# Mutations at the interface between a nanobody and NADH-quinone oxidoreductase

The starting design is a 123-residue nanobody that lies across helices, strands and loops of its target, a sequence from a Bacteroidota NADH-quinone oxidoreductase. All structures and outcomes here are computed, and none is measured in a laboratory.

Target: MLNRQELTDIIRAIEPEAQFPEGTQLIEVVVPSEKLFALVEKLKSEPTTAFDYLVDETAVDFLTHMTMVYHLDSTKYRHLIVLKTMLTDRETPAIDSLTSLYPTAEFFEREVFDLFGIRFNNHPNLKRLYMEDDYGYPLRKDFRDEINIIER

Starting binder: QVQLQESGGGLVQAGGSLRLSCAASGRTFSIKSMGWFRQAPGKEREFVTAIFALSGGTNYADSVKGRFTISRDNAKNTAYLQMNSLKPEDTAVYYCAGRVILRGGDLVSSLYWGQGTQVTVSS

Co-folded model of the target and the binder:
Amino acid sequence: MLNRQELTDIIRAIEPEAQFPEGTQLIEVVVPSEKLFALVEKLKSEPTTAFDYLVDETAVDFLTHMTMVYHLDSTKYRHLIVLKTMLTDRETPAIDSLTSLYPTAEFFEREVFDLFGIRFNNHPNLKRLYMEDDYGYPLRKDFRDEINIIER
Amino acid sequence: QVQLQESGGGLVQAGGSLRLSCAASGRTFSIKSMGWFRQAPGKEREFVTAIFALSGGTNYADSVKGRFTISRDNAKNTAYLQMNSLKPEDTAVYYCAGRVILRGGDLVSSLYWGQGTQVTVSS
């Protein structure tokens, strides 16, 4: 297992714009949304990182922006990291799909789309999972009716 | 902290049935969805089915539609997977997953995984 400094050095060499917030339990990596796919692709294919396991792909709504959150691990090295990227366009939030890299992303991204309304470019079958087409996005922070029903 | 515990796996002949259970426990959480994934040796983990807690809306992978049924007991925070007409291709470790919202002022969701239960379908 690479230590925190070794792993962050490798990631920074791949993506110089990566930021590494301090004081976190897991290594957190923040990148511009347009750089996310290329970084993940290299982290998966690079033998020293070998991030072959997408543990989770989800989102958080902070009202001013949404943040995509990815938990990536290596079944070989067991060095779990958290990748984050901000989506500043709340009207048409979008990011490139990871379905070409991880089969489980197909489900995770449909779930995020269904619950937050974030679209995923190049997703082979992006449609709602649980909700009717006209229903709102229940995990958005400003969704009143769905939040009230769920939180009951 | 949320914990998921699967049960009900085992060995069964082709054409047979099994029922898996996944019980969620812990403090200060709301489960929004529960589901099942599976992983056969040498293959990547794949989606099987999921259910949204309040609406009861479900989704199934094409490979299991008509044979598998997910249900949930909201009072027990438990999901069930009824597997009928089992095929050798269904042999895998079956993992429960739960999408949980933790209390804390933000609608931050986290995915929790169980440890897995082996299902083996012999011909």

Numbering is sequential along each chain and follows no antibody scheme. The binder's framework residues Phe37 and Phe47 rest against the target's helical Phe107, while CDR2 covers target Leu129, Tyr130 and Met131. In CDR3, binder Arg99 forms salt bridges with target Asp56 and Glu111, and binder Asp106 pairs with target Lys141. Each candidate is made from the best design so far, the incumbent, and compared with it.

## 1. Asn59Ile and Leu111His

Together, Asn59Ile and Leu111His are expected to hurt. In the incumbent, Asn59 in CDR2 touches target Leu129, and Leu111 in CDR3 lies against target Asp56 and Phe108. The candidate has no reliable pose, so its contacts are unknown. A polar histidine may suit Phe108 less well than leucine does, but either mutation could be responsible. Neither is kept.

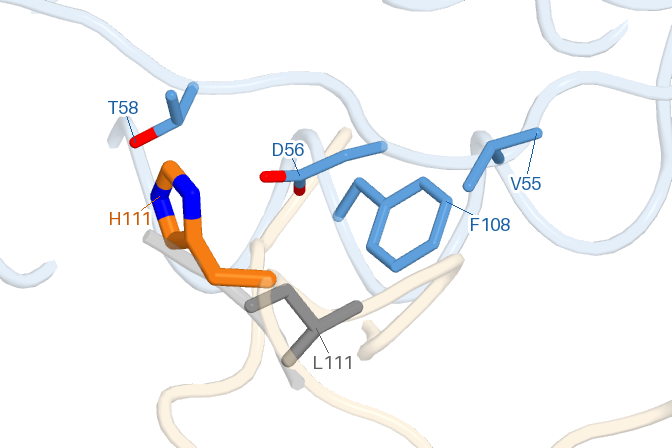
Leu111His, with the variant laid onto the earlier pose near target Val55, Asp56, Thr58 and Phe108, has the old side chain in gray, the new in orange and target residues in blue. These views use one predicted model apiece and draw its polar contacts as dashes; only those that persist from model to model count as bonds in the text.

## 2. Phe52Glu

Phe52Glu is expected to help. The CDR2 phenylalanine contacts target Leu115, Tyr130 and Met131, whereas the glutamate retains only Tyr130. Binder Val108 also loses touch with target Val60. These losses do not explain the gain, although they suggest that an aromatic ring is dispensable here. Glu52 enters the incumbent.

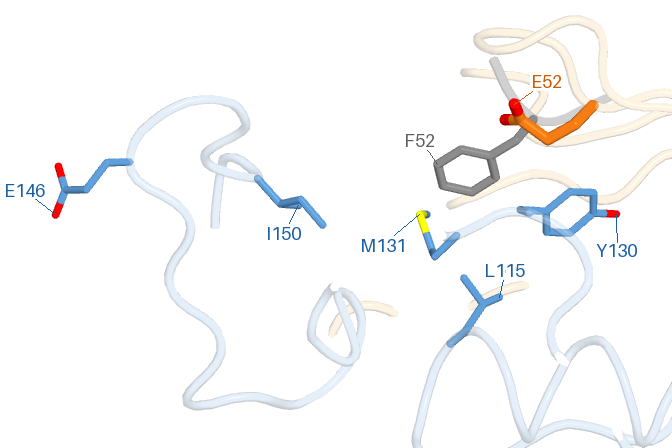
Phe52Glu is shown with target Leu115, Tyr130, Met131, Glu146 and Ile150.

## 3. Ser33Pro

Ser33Pro is expected to hurt badly. The CDR1 serine sits against target Tyr130, and with proline the complex cannot be modelled with confidence. Proline removes both the hydroxyl and the backbone amide hydrogen and restricts the chain's geometry, which may distort the end of CDR1. Ser33 stays.

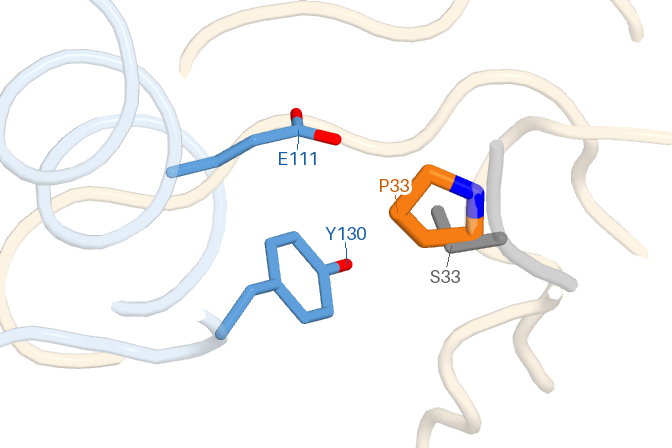
Ser33Pro is laid onto the earlier pose beside target Glu111 and Tyr130.

## 4. Arg99Ser

A large setback is expected from Arg99Ser. At the base of CDR3, the arginine forms salt bridges with target Asp56, on a strand, and Glu111, on a helix. The serine candidate finds no dependable placement. A short, neutral side chain can neither span these carboxylates nor offset their charge, which probably accounts for the result. The incumbent is unchanged.

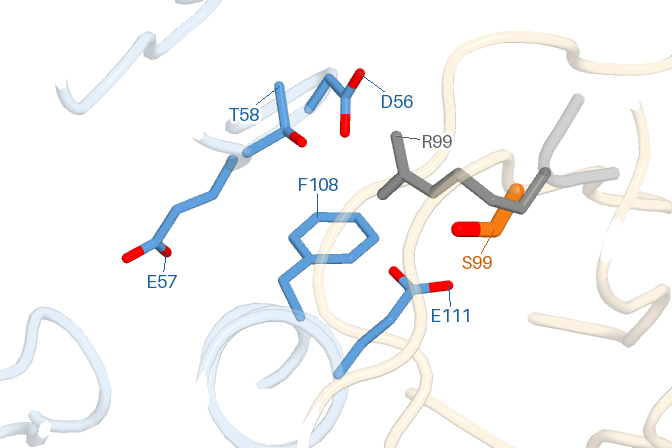
Arg99Ser is laid onto the earlier pose among target Asp56, Glu57, Thr58, Phe108 and Glu111.

## 5. Glu52Phe and Leu111Arg

Combining Glu52Phe with Leu111Arg is expected to hurt severely. Binder Glu52 touches target Tyr130, while binder Leu111 rests against target Asp56 and Phe108 and hydrogen-bonds to Asp56 through its backbone. The candidate's pose is too uncertain to read.

The reversion undoes a favorable change, but phenylalanine gave a defined pose in the starting design, so suspicion falls on the arginine. Despite the nearby aspartate, a long, charged side chain may fit poorly against Phe108. Its effect is not isolated, and both mutations are dropped.

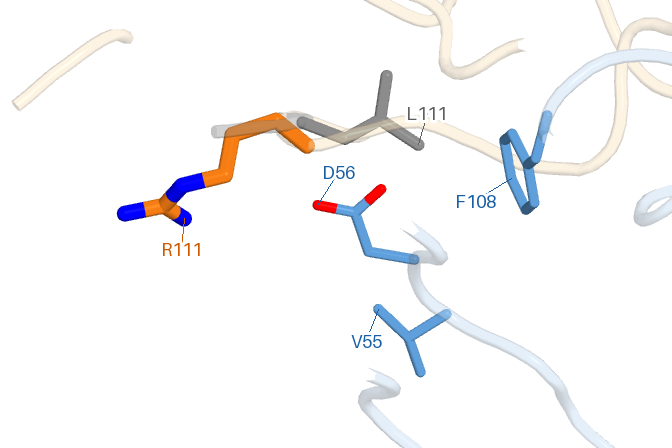
Leu111Arg is laid onto the earlier pose next to target Val55, Asp56 and Phe108.

## 6. Arg99Tyr and Leu107Val

The candidate carrying Arg99Tyr and Leu107Val fares far worse, so the pair is expected to hurt. Tyrosine cannot reproduce the arginine's salt bridges to target Asp56 and Glu111, and valine shortens a CDR3 side chain that touches target Leu139. No trustworthy pose emerges. Losing the arginine could be enough, given candidate 4, which leaves the valine's effect unknown. Neither mutation is retained.

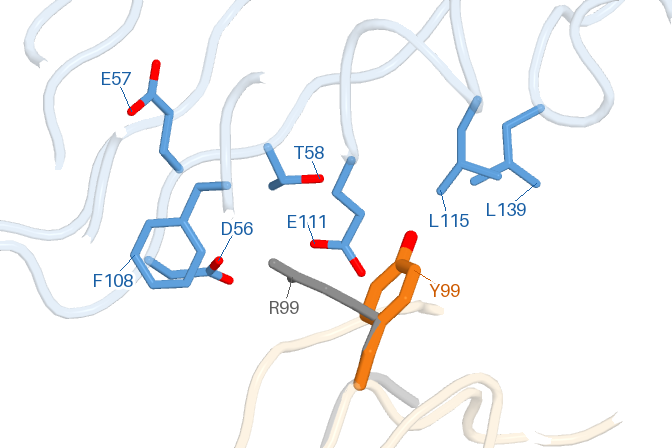
Arg99Tyr is laid onto the earlier pose near target Asp56, Phe108, Glu111, Leu115 and Leu139.

## 7. Leu107Ile

Leu107Ile is expected to help greatly. Both side chains contact target Leu139, a hydrophobic loop residue, so a change of partner does not explain the gain. Isoleucine branches closer to the backbone, and it may fit that surface better or steady CDR3. The incumbent now carries Glu52 and Ile107.

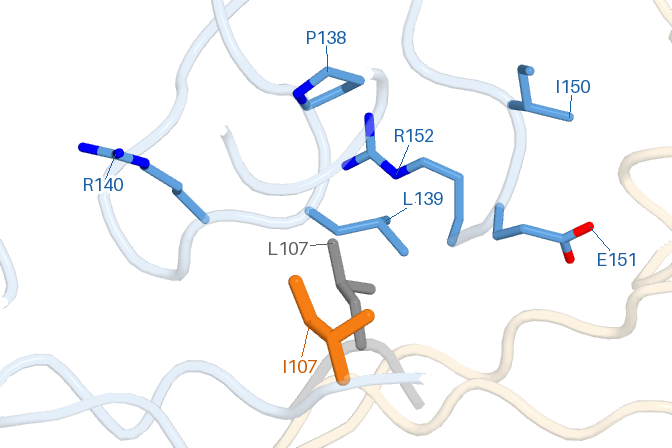
Leu107Ile is shown with target Pro138, Leu139, Arg140 and Ile150 to Arg152.

## 8. Arg99Tyr

On its own, Arg99Tyr is expected to hurt substantially. The incumbent's arginine still pairs with target Asp56 and Glu111, and the tyrosine candidate has no credible pose. Since both small serine and bulky tyrosine fare poorly, this acidic site appears to need more than a side chain that fills space or offers a hydroxyl. Arg99 remains.

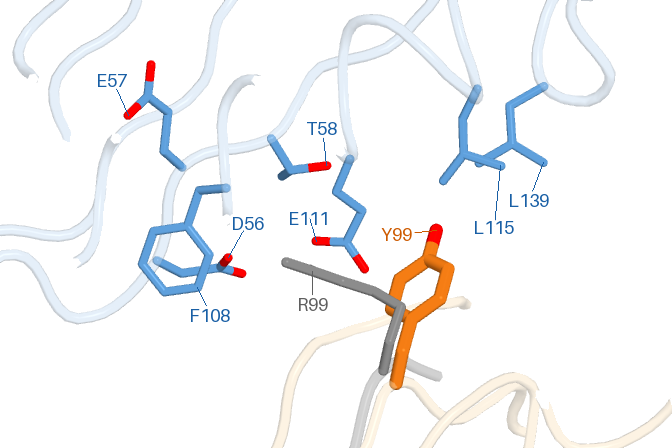
Arg99Tyr is laid onto the earlier pose amid target Asp56, Glu57, Thr58, Phe108 and Glu111.

## 9. Ser30His and Ser109His

Ser30His and Ser109His are jointly expected to hurt a great deal. Ser30 in CDR1 only grazes target Glu151, while Ser109 in CDR3 hydrogen-bonds to target Thr58. Neither histidine keeps a consistent contact. Binder Asp106 also loses target Phe62 and Lys141, and the backbone of binder Leu111 loses its bond to target Asp56.

The losses cluster around position 109, suggesting that a larger ring pushes this stretch of CDR3 off the target, though a part for His30 cannot be excluded. Both serines stay.

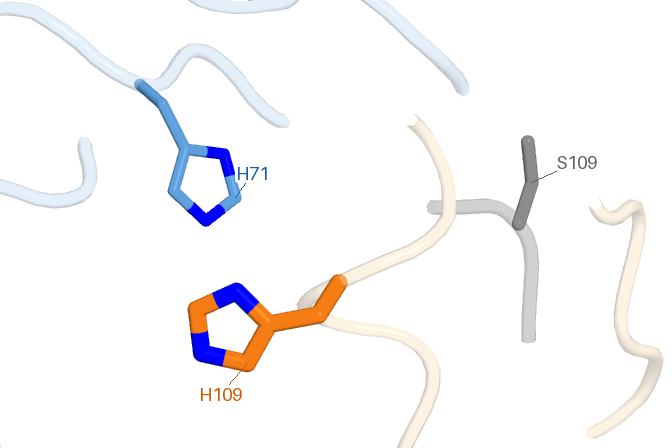
Ser109His is shown with target His71, the old binder laid onto the new pose.

## 10. Asp106Gln

Asp106Gln is expected to make little difference. The CDR3 aspartate touches target Phe62 and forms a salt bridge with target Lys141. Glutamine keeps the Phe62 contact but gives up the bridge, and binder Ser33 loses its contact with target Tyr130. This ion pair therefore seems to contribute little, perhaps because water competes for it. The incumbent keeps Asp106.

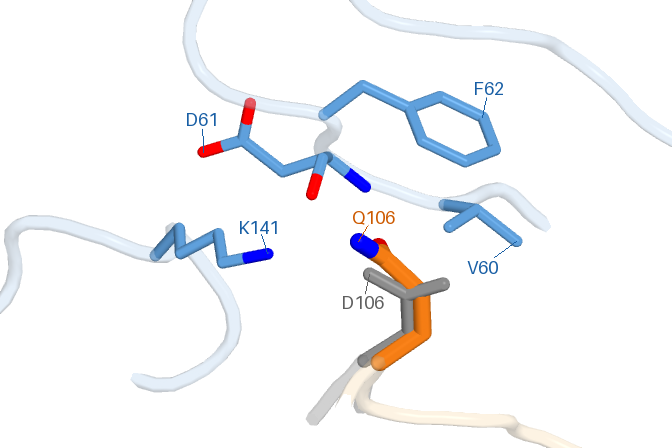
Asp106Gln is shown beside target Val60, Asp61, Phe62 and Lys141.

## 11. Ala50Asp

The prediction for Ala50Asp is that it hurts sharply. The alanine's methyl group, in CDR2, lies against target Phe107, which binder Phe37 and Phe47 also cover. With aspartate, no convincing complex forms in the prediction. A carboxylate probably crowds this hydrophobic patch and would have to shed water to enter it. Ala50 is retained.

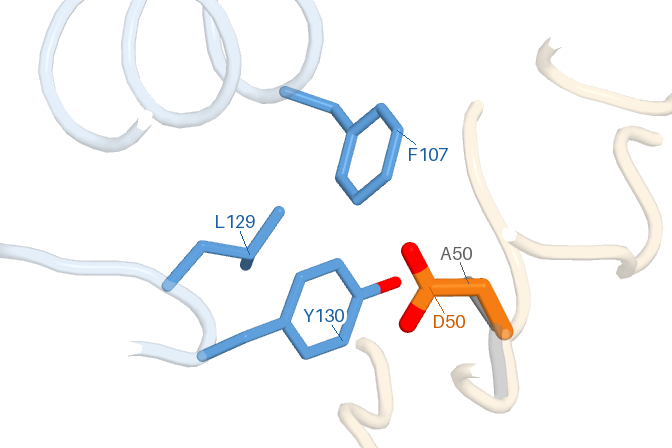
Ala50Asp is laid onto the earlier pose near target Phe107, Leu129 and Tyr130.

## 12. Arg103Pro

Arg103Pro is expected to hurt considerably. The CDR3 arginine touches target Glu151, near the chain's end, and proline has no lasting contact with the target. That peripheral loss seems small for so large an effect. Proline may also reshape the loop that positions binder residues 106 to 111. The mutation is discarded.

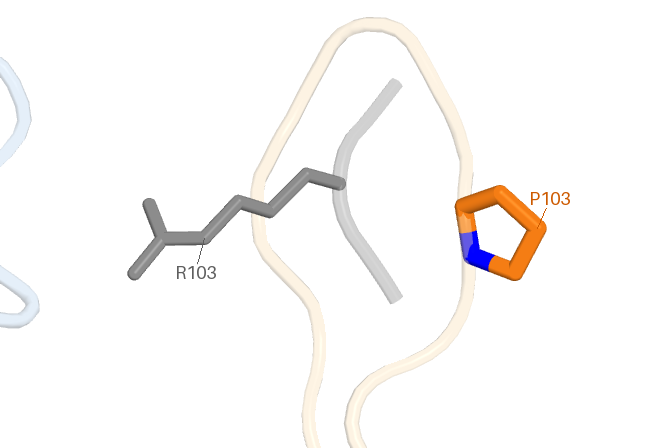
Arg103Pro is shown with the old binder laid onto the new pose and no target residue close enough to draw.

## 13. Ala53Ile and Leu102Arg

As a pair, Ala53Ile and Leu102Arg are expected to help. Neither position 53 in CDR2 nor position 102 in CDR3 touches the target consistently, before or after, so contacts offer no explanation. An indirect effect on loop shape or surface charge is possible, and neither mutation can be credited alone. Both join Glu52 and Ile107 in the incumbent.

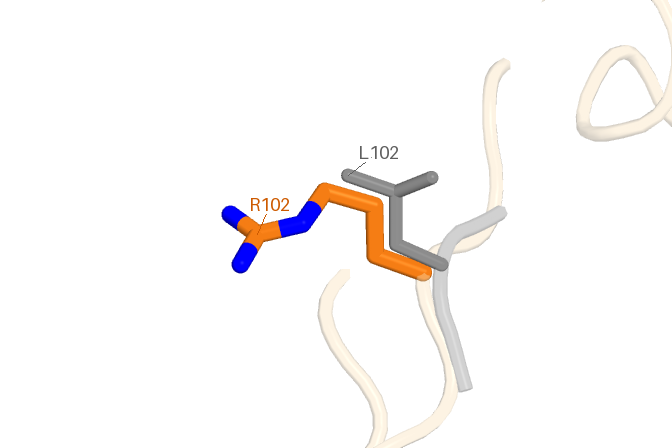
Leu102Arg is shown with no target residue near enough to appear.

## 14. Arg99Lys and Ile101Thr

Arg99Lys with Ile101Thr is expected to hurt heavily. In the incumbent's CDR3, Arg99 bridges target Asp56 and Glu111, and Ile101 rests against target Leu139. The candidate's placement is unresolved. Lysine preserves the charge but lacks the broad guanidinium group that may be needed to engage both carboxylates. Threonine also offers Leu139 less hydrophobic surface, so the lysine cannot be judged separately. Neither is carried forward.

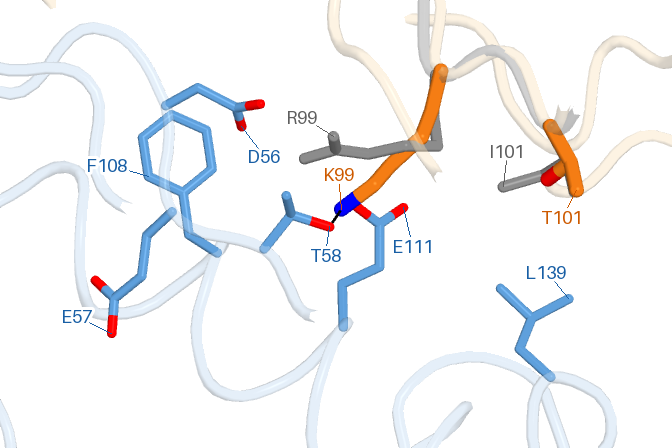
Arg99Lys and Ile101Thr are shown with target Asp56, Thr58, Phe108, Glu111 and Leu139.

## 15. Lys32Trp and Arg99Thr

Together, Lys32Trp and Arg99Thr are expected to hurt by a wide margin. In CDR1, the lysine touches target Leu115, and tryptophan extends that contact to Met131 and Pro138. Binder Thr99 hydrogen-bonds to target Glu111, but the arginine's salt bridges are gone.

Other contacts shift as well. Binder Ser33 gains a hydrogen bond to target Glu111, and binder Ile107 gains a backbone bond with target Asp61 and contact with Lys141. Meanwhile, binder Asn59, Ser109 and Leu111 lose their hydrogen bonds to target Arg110, Thr58 and Asp56, respectively. The new contacts apparently do not compensate. Loss of the arginine is the likeliest cause, though the tryptophan is not tested alone, and the incumbent stands.

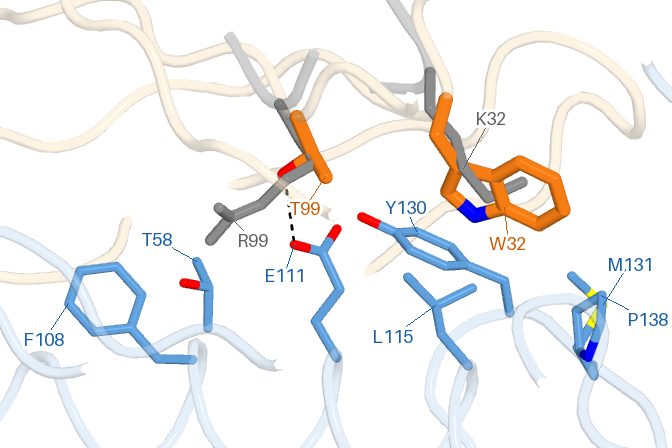
Lys32Trp and Arg99Thr are shown with target Glu111, Leu115, Tyr130, Met131 and Pro138.

## The final design

The best design is candidate 13, which differs from the start by Phe52Glu, Ala53Ile, Leu102Arg and Leu107Ile. It is predicted to be far better than the starting design, and its interface is modelled with confidence.

Final binder: QVQLQESGGGLVQAGGSLRLSCAASGRTFSIKSMGWFRQAPGKEREFVTAIEILSGGTNYADSVKGRFTISRDNAKNTAYLQMNSLKPEDTAVYYCAGRVIRRGGDIVSSLYWGQGTQVTVSS

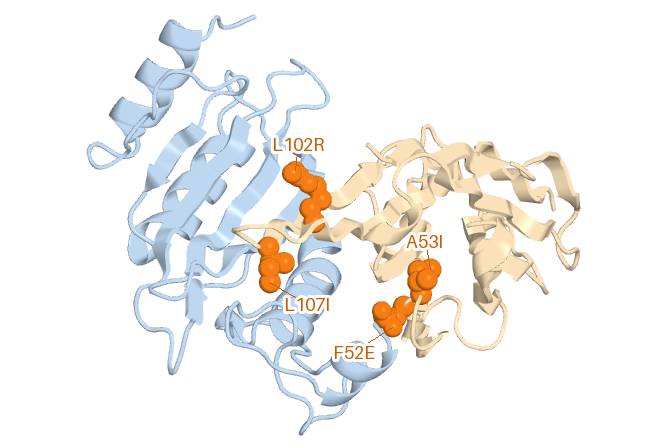
The whole final complex has the target in pale blue, the binder in pale orange and the side chains that differ from the start as orange spheres.

## What the predictions favor against this target

The predictions most consistently favor arginine at binder position 99, between target Asp56 and Glu111. Every candidate that replaces it fares far worse. By contrast, the salt bridge from binder Asp106 to target Lys141 appears expendable.

Hydrophobic target surfaces favor nonpolar partners. Target Phe107 takes the small binder Ala50, alongside the untested Phe37 and Phe47. Target Leu139 meets binder Ile101 and Ile107, with isoleucine strongly preferred to leucine at 107. Target Phe108 meets binder Leu111, although the evidence for keeping that leucine, like that for Ile101 and for Ser109 beside target Thr58, comes only from paired mutations.

Near target Tyr130, the predictions favor serine over proline at binder position 33 and glutamate over phenylalanine at 52. They also favor binder Ile53 and Arg102 as a pair, for reasons the contacts do not reveal. They argue against aspartate at binder position 50, proline at 103, and accepting broader contact elsewhere at the cost of the Arg99 salt bridges.